A tryptophan sits on a helix of the DUF4258 domain-containing protein from Paenibacillaceae, with leucines nearby and a mix of polar and charged side chains beyond them. That surface was the target for a 93-residue helical minibinder.

Target sequence: MDHMKKYWSHELDCIRKGVNRQDGYQTTISPHYINDRFNNDSYADRVFSELDILWAISKGRIVEGYDSGENGRNGSNKGRNPEPERTIVGPAVSGDYCVVIVLMKTGTRFIVKTVFPADRDRYTKHIPTGGN

Starting binder: SDEKKYKKLERIVKDIFKSIKKFAKKVKGEISEVQYLTRVIFALEEIIRTLEYALKKDKLTEKQRKKVEKVLKETEEIKKDYEKKLEEEKAKQ

Here is the predicted structure of the unmutated complex.
Amino acid sequence: MDHMKKYWSHELDCIRKGVNRQDGYQTTISPHYINDRFNNDSYADRVFSELDILWAISKGRIVEGYDSGENGRNGSNKGRNPEPERTIVGPAVSGDYCVVIVLMKTGTRFIVKTVFPADRDRYTKHIPTGGN
Amino acid sequence: SDEKKYKKLERIVKDIFKSIKKFAKKVKGEISEVQYLTRVIFALEEIIRTLEYALKKDKLTEKQRKKVEKVLKETEEIKKDYEKKLEEEKAKQ
């Protein structure tokens, strides 16, 4: 885990290249997120567009990461995370902070799995503050 | 119901267009024109995917379907305009 953190800056740069469609890099939004936002009433408070997601990737930072075979973000199904994930905390266009979950499909292909508000202590601790 | 899902579709599409307007205002001077155009195209593609999904998977009334098809066509035309601008901007570099 800790030795993997030294690569997060590089990985974020690669994800950002995918946002800008540079050098054959590709960052896309999962169809499952689009479908869930549209079809699932439990996502009624999901207010972030792709532009918000892309801005958060551009201005945020990776704060958590899970690799293949590790427990996922929520500890589900011991050792069953089939794909590396990176958790980005960053601002939407509005300035409200969100959490962006990215699947590391290949060295040049990345998929945003989901986005949700950064409103839990786990995530808010990564939001820059002006003070106390 | 079909009416509830259609209203949600309208809300999502409207919100994405609002995000494009806010994005233009917020990012003026902070990113290159190529980067700006690329990200707007991303958002237009999101609208297109959302509308295509609704046409394929939802039970829309004929009136609702015609409205969705109209917005889809208009969005594709806007995207083409942005793609042309992007190619022109890349040619300057």

Every structure here was computed, as was every verdict on whether a swap strengthened, weakened or preserved binding; nothing was measured. Each mutant was built from the best design so far, called the parent, and replaced it only if predicted to bind better.

## S19F on the first helix

According to the prediction, the S19F mutant bound the target worse than the parent. The binder's S19 had made a hydrogen bond to target S49. With phenylalanine there, the binder could not be placed reliably, so there were no new contacts to inspect. The rigid ring may have been too bulky for the space, and the serine stayed.

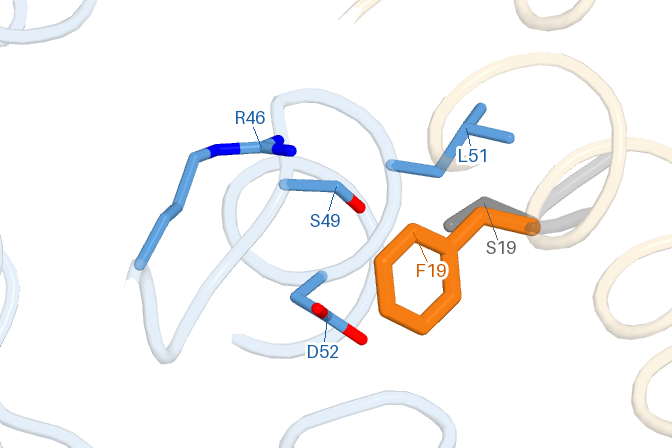
S19F, with the old side chain in gray, the new one in orange, and target residues R46, S49, L51 and D52 in blue. These views use one predicted model apiece and draw its polar contacts as dashes; the discussion ignores those that don't recur across predictions.

## R39H on the second helix

With R39H, binding was likely to be comparable to the parent's. The arginine had hydrogen-bonded to target N20 and S58 while resting against L54. Histidine kept the N20 bond and the L54 contact and touched target V19, but no longer reached S58. Binder K8 also lost a backbone bond to target R37. The arginine's full reach seemed dispensable, but without a gain the swap was dropped.

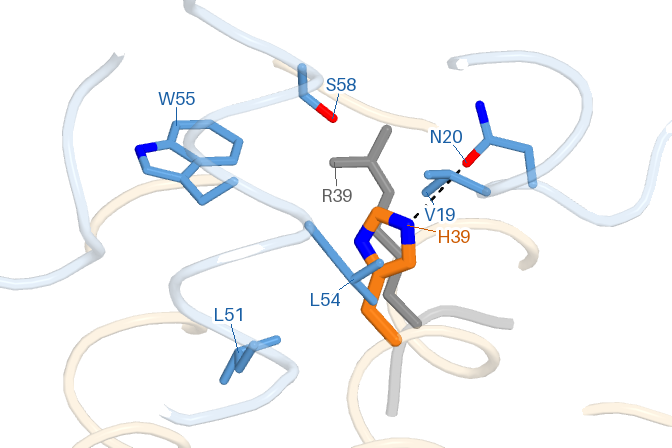
R39H among target residues V19, N20, L54 and S58.

## S19L on the first helix

Following S19L, the binder was predicted to hold the target far more tightly. Leucine gave up the serine's hydrogen bond to target S49 and settled against target L51 and V93, and binder K22 now touched V93 too.

A surface hydrogen bond often earns little, because water offers a substitute, whereas covering nonpolar side chains can earn a lot. Leucine probably did that in a shape the site could accommodate more easily than phenylalanine's. This mutant became the parent.

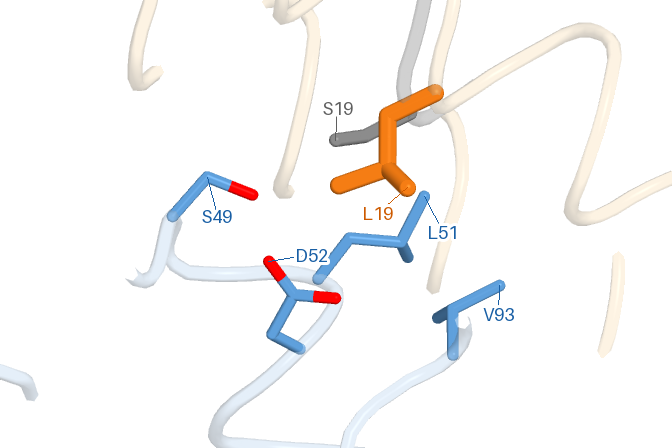
S19L beside target residues S49, L51, D52 and V93.

## L19V on the first helix

Next came L19V, which lowered the computed affinity relative to the new parent. Valine still met target L51 and V93 and added D52, while binder R39 slipped away from target V19 and L54. Binder T50 gained a contact with target F38.

Having similar neighbors does not guarantee a similar fit. Valine is shorter and branches next to the backbone, so it may have filled the space less well and suited the helix less. Leucine was kept.

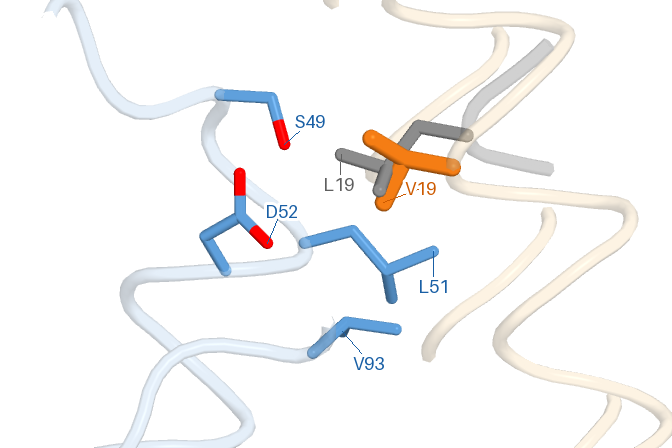
L19V with target residues L51, D52 and V93.

## E46L on the second helix

For E46L, the expected binding was far weaker than the parent's. The glutamate had formed a salt bridge with target R37, lain against S49 and E50, and hydrogen-bonded to the E50 backbone. The mutant had no dependable docked structure.

Removing a negative charge so near target E50 might look attractive. Leucine can make neither polar interaction, however, and those apparently outweighed any repulsion.

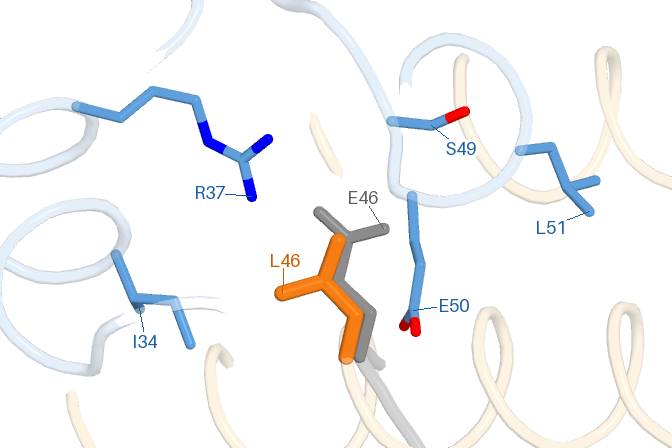
E46L facing target residues R37, S49 and E50.

## K22E on the first helix

In the modelled complex, K22E was an affinity-reducing swap. Lysine had leaned on target V93, whereas glutamate found no lasting partner, and binder R39 lost touch with target L54. A new contact between binder Q35 and target N20 did not compensate. Lysine's long hydrocarbon stem probably made a better neighbor for valine than a shorter, acidic side chain did.

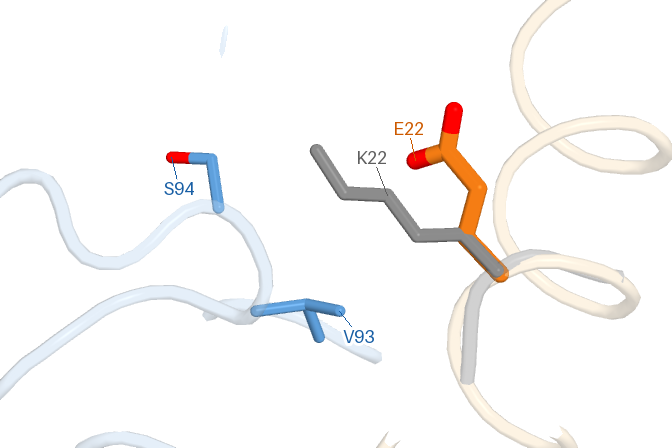
K22E near target residues V93 and S94.

## L9K+F23W on the first helix

The prediction had L9K+F23W binding far worse than the parent. Binder L9 had touched target F38, and binder F23 had rested on target L51 and W55. After the swaps, no trustworthy arrangement of the complex emerged. One put a charge at a nonpolar contact and the other enlarged a ring at the interface, so either or both could have been responsible.

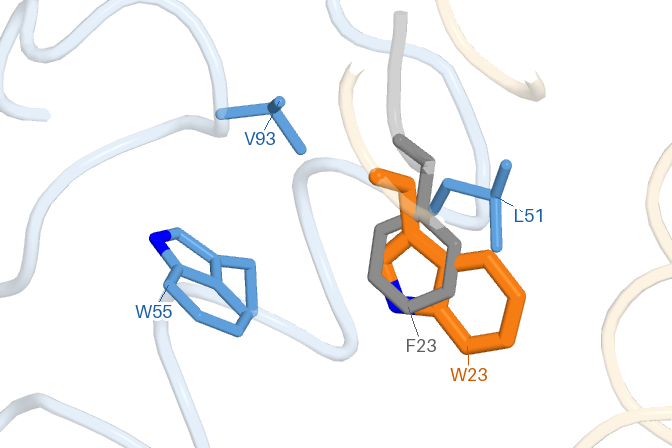
The F23W swap of the pair, with target residues L51, W55 and V93.

## I31P in the connecting loop

With I31P, binding was likely to be much poorer. Isoleucine had reached from the loop between the binder's helices to target W55, and proline did not sustain that contact. Binder L19 picked up target D52, while binder R39 lost target V19. Proline may have both uncovered part of the tryptophan and forced an awkward shape on the loop.

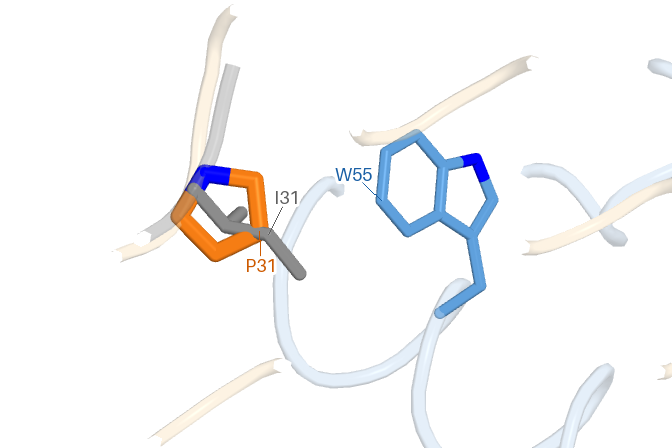
I31P next to target residue W55.

## Q35S on the second helix

After Q35S, the binder was predicted to bind about as tightly as the parent. Glutamine had only grazed target N20, and serine formed a hydrogen bond to it. Elsewhere, binder K8 lost its bond to the backbone of target N40. The changes may have cancelled, or each may have been worth little. Q35 stayed.

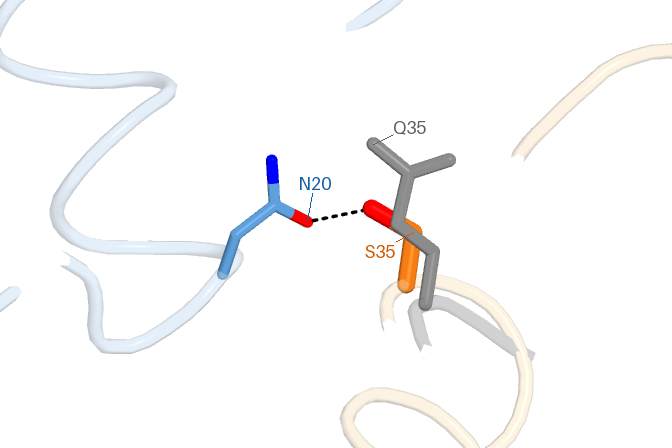
Q35S beside target residue N20.

## E45Y on the second helix

E45Y lowered the modelled affinity relative to the parent. Glutamate had formed a salt bridge with target R21, and tyrosine made no consistent contact in its place. Added contacts from binder L19 to target D52 and from binder Q35 to target N20 did not cover the loss. An aromatic ring can stack on arginine, but from this position an opposite charge seemed the better partner.

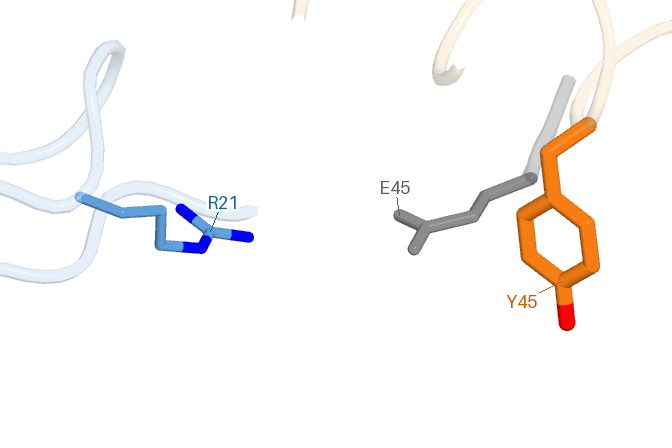
E45Y opposite target residue R21.

## L9I+F23I on the first helix

The L9I+F23I mutant was expected to bind far more weakly than the parent. Its position on the target was too uncertain to show what became of binder L9's contact with target F38, or binder F23's with target L51 and W55. Both replacements were hydrophobic, which suggested that shape or helix preference mattered as well as greasiness. The two effects could not be separated.

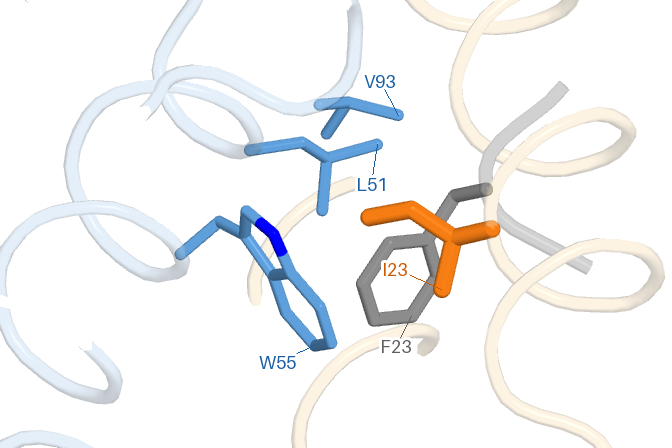
The F23I swap of the pair, with target residues L51, W55 and V93.

## K26F on the first helix

K26F reduced affinity in the computed complex. Lysine had lain along target V93 and hydrogen-bonded to its backbone. Phenylalanine contacted target W55 instead, and binder F23 lost its own contact with that tryptophan. The new ring appeared to compete for a surface that was already covered, while giving up the hold on V93.

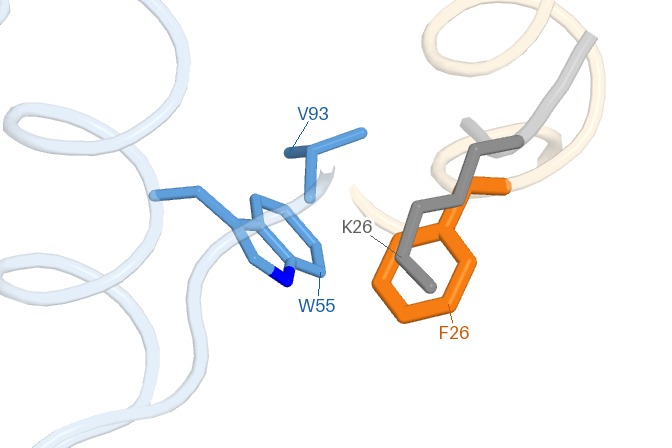
K26F with target residues W55 and V93.

## K4Q on the first helix

By the prediction, K4Q bound the target worse than the parent. Lysine had formed a salt bridge with target D41, and neutral glutamine found no stable contact. Binder K8 lost its salt bridge to D41 as well, although binder T50 gained target F38. Charge pairing at this end of the helix seemed useful in this parent.

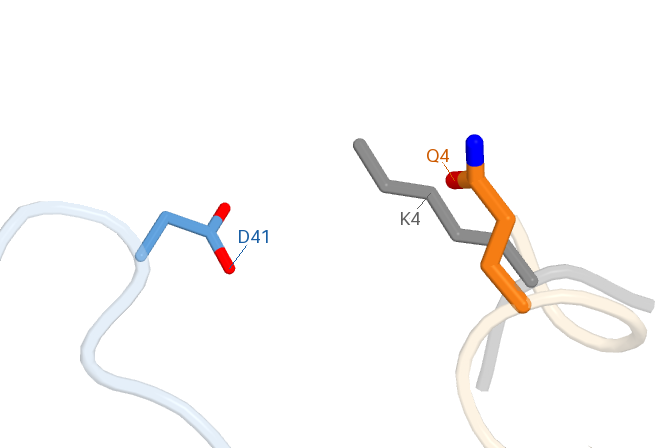
K4Q near target residue D41.

## R39L+D58F in helix and loop

With R39L+D58F, binding was likely to be far better. At binder position 39, leucine gave up hydrogen bonds to target N20 and S58, kept the contact with L54 and reached W55. At loop position 58, phenylalanine replaced aspartate against target F38. Binder K5 gained a hydrogen bond to target N39, and binder I12 and T50 met target R37 and F38, respectively. Binder K8 lost its polar links to target F38, N40 and D41.

Each swap replaced a charge with a nonpolar group beside hydrophobic target residues, a plausible source of the gain. Neither was tested alone, so the credit belonged to the pair. Both joined S19L in the new parent.

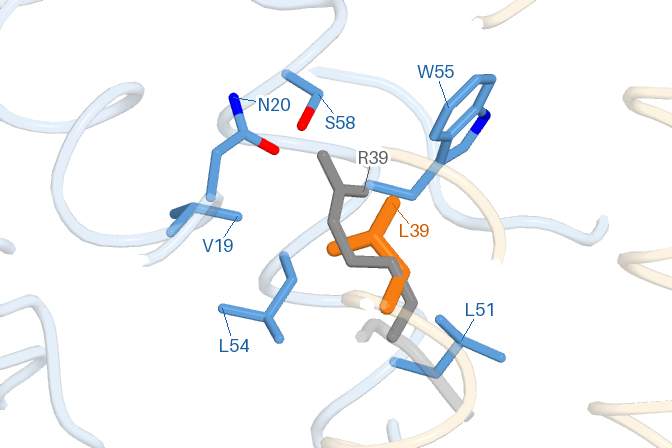
The R39L swap of the pair, with target residues N20, L54, W55 and S58.

## F42I on the second helix

Following F42I, the binder was predicted to hold on about as tightly as its parent. Phenylalanine had touched target V19, R21 and L54, and isoleucine kept R21 and L54. The ring apparently offered little that a smaller hydrophobic group could not supply. The swap was not carried forward.

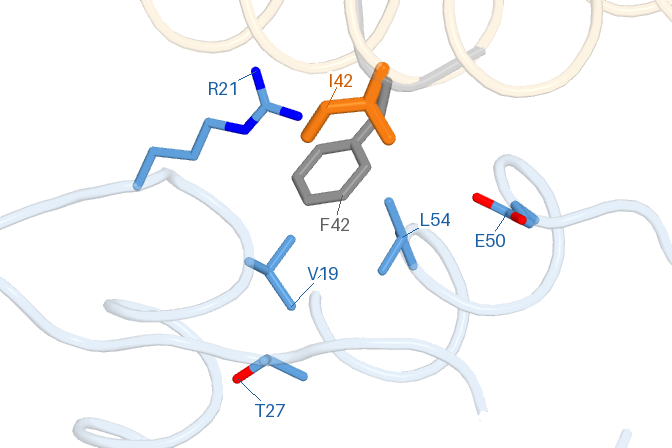
F42I among target residues V19, R21 and L54.

## F23S on the first helix

Then came F23S, which sharply lowered the computed affinity. In this parent, phenylalanine lay against target L51, W55 and V93. Serine only brushed L51 and V93, and a new contact between binder E30 and target W55 did not rescue it. This single swap showed that F23 mattered in its own right, probably because the ring spanned the hydrophobic patch.

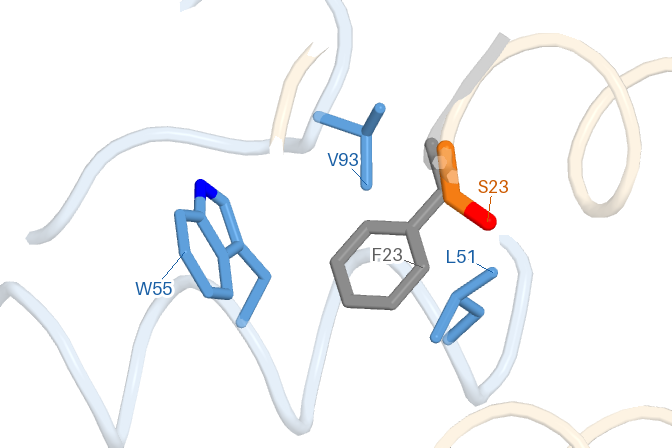
F23S facing target residues L51, W55 and V93.

## L9R+F42W across both helices

For L9R+F42W, expected binding was on par with the parent's. Arginine at binder position 9 still touched target F38. Tryptophan at position 42 kept target R21 and L54 and traded V19 for I29. Binder K5, I12 and Y53 lost contacts with target N39, R37 and I34, respectively. Both swaps seemed tolerated, though a gain from one could have hidden a loss from the other. Neither was kept.

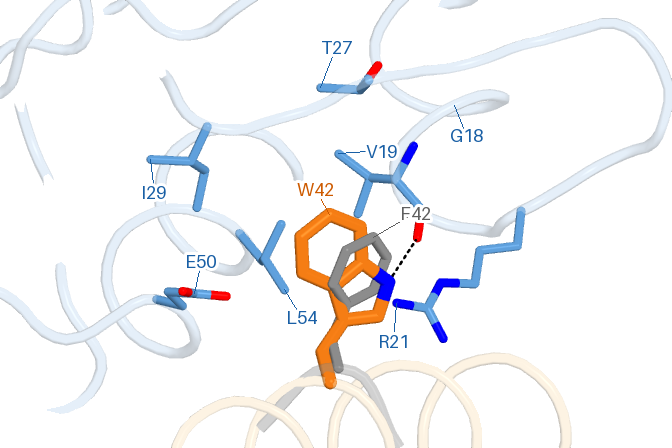
The F42W swap of the pair, with target residues V19, R21, I29 and L54.

## F42R on the second helix

In the modelled complex, F42R was an affinity-enhancing swap. Like phenylalanine, arginine lay against target R21 and L54. Its tip also hydrogen-bonded to the backbones of target G18, V19 and T27 and formed a salt bridge with E50, while binder Q35 gained a contact with target N20.

Backbone carbonyls and a carboxylate are natural partners for arginine, and here they apparently outweighed the like charge of target R21. That would also explain why the hydrophobic alternatives had brought no evident gain. The swap was kept.

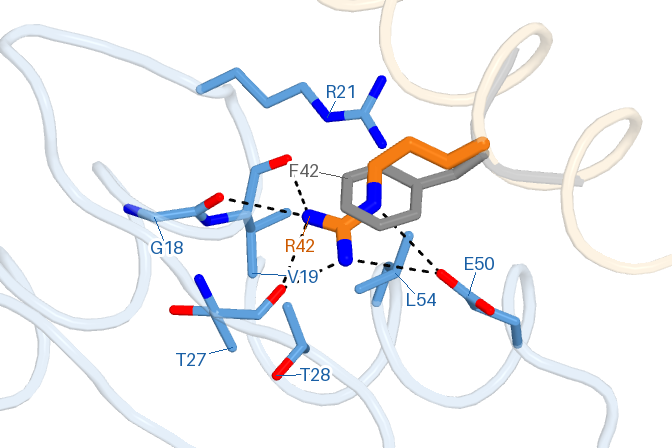
F42R among target residues G18, V19, R21, T27, E50 and L54.

## What the target wants from a binder

The best design of the series was S19L+R39L+F42R+D58F, predicted to bind far better than the start, with a confidently modelled interface.

Final binder: SDEKKYKKLERIVKDIFKLIKKFAKKVKGEISEVQYLTLVIRALEEIIRTLEYALKKFKLTEKQRKKVEKVLKETEEIKKDYEKKLEEEKAKQ

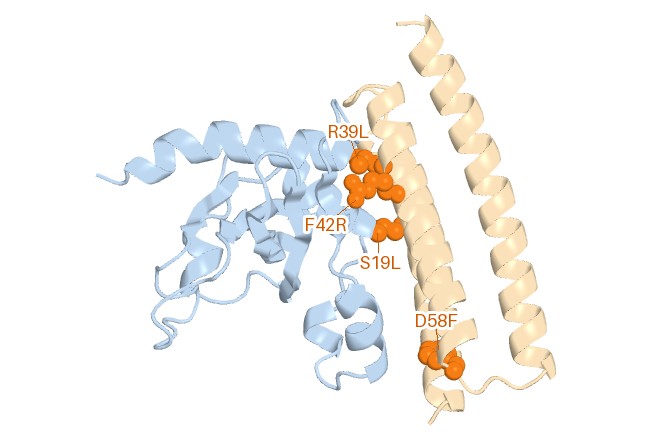
The whole final complex, with the target in pale blue, the binder in pale orange and the side chains that differ from the start as orange spheres.

The predictions favored well-fitted nonpolar cover for target L51, L54, W55 and V93. On the binder, that meant leucine at 19, phenylalanine at 23 and isoleucine at 31, with the stems of K22 and K26 alongside. Leucine at 39 was favored together with phenylalanine at 58, which joined binder L9, I12 and Y53 around the other hydrophobic anchor, target F38.

Around those patches, the predictions favored matched polar groups: binder E45 for target R21, binder E46 for target R37 and the E50 backbone, and binder R42 for target E50 and nearby backbone carbonyls. Lysine was preferred to glutamine at binder position 4, while position 35 accepted either glutamine or serine.

The swaps to avoid, by these predictions, were phenylalanine or a small side chain at binder position 19, serine at 23, proline at 31, an acid at 22, a competing ring at 26, and nonpolar or aromatic replacements for the glutamates at 45 and 46. Both attempts to change positions 9 and 23 together also fared badly. Added hydrophobicity appeared to help only where its shape fitted and it displaced no valuable polar contact.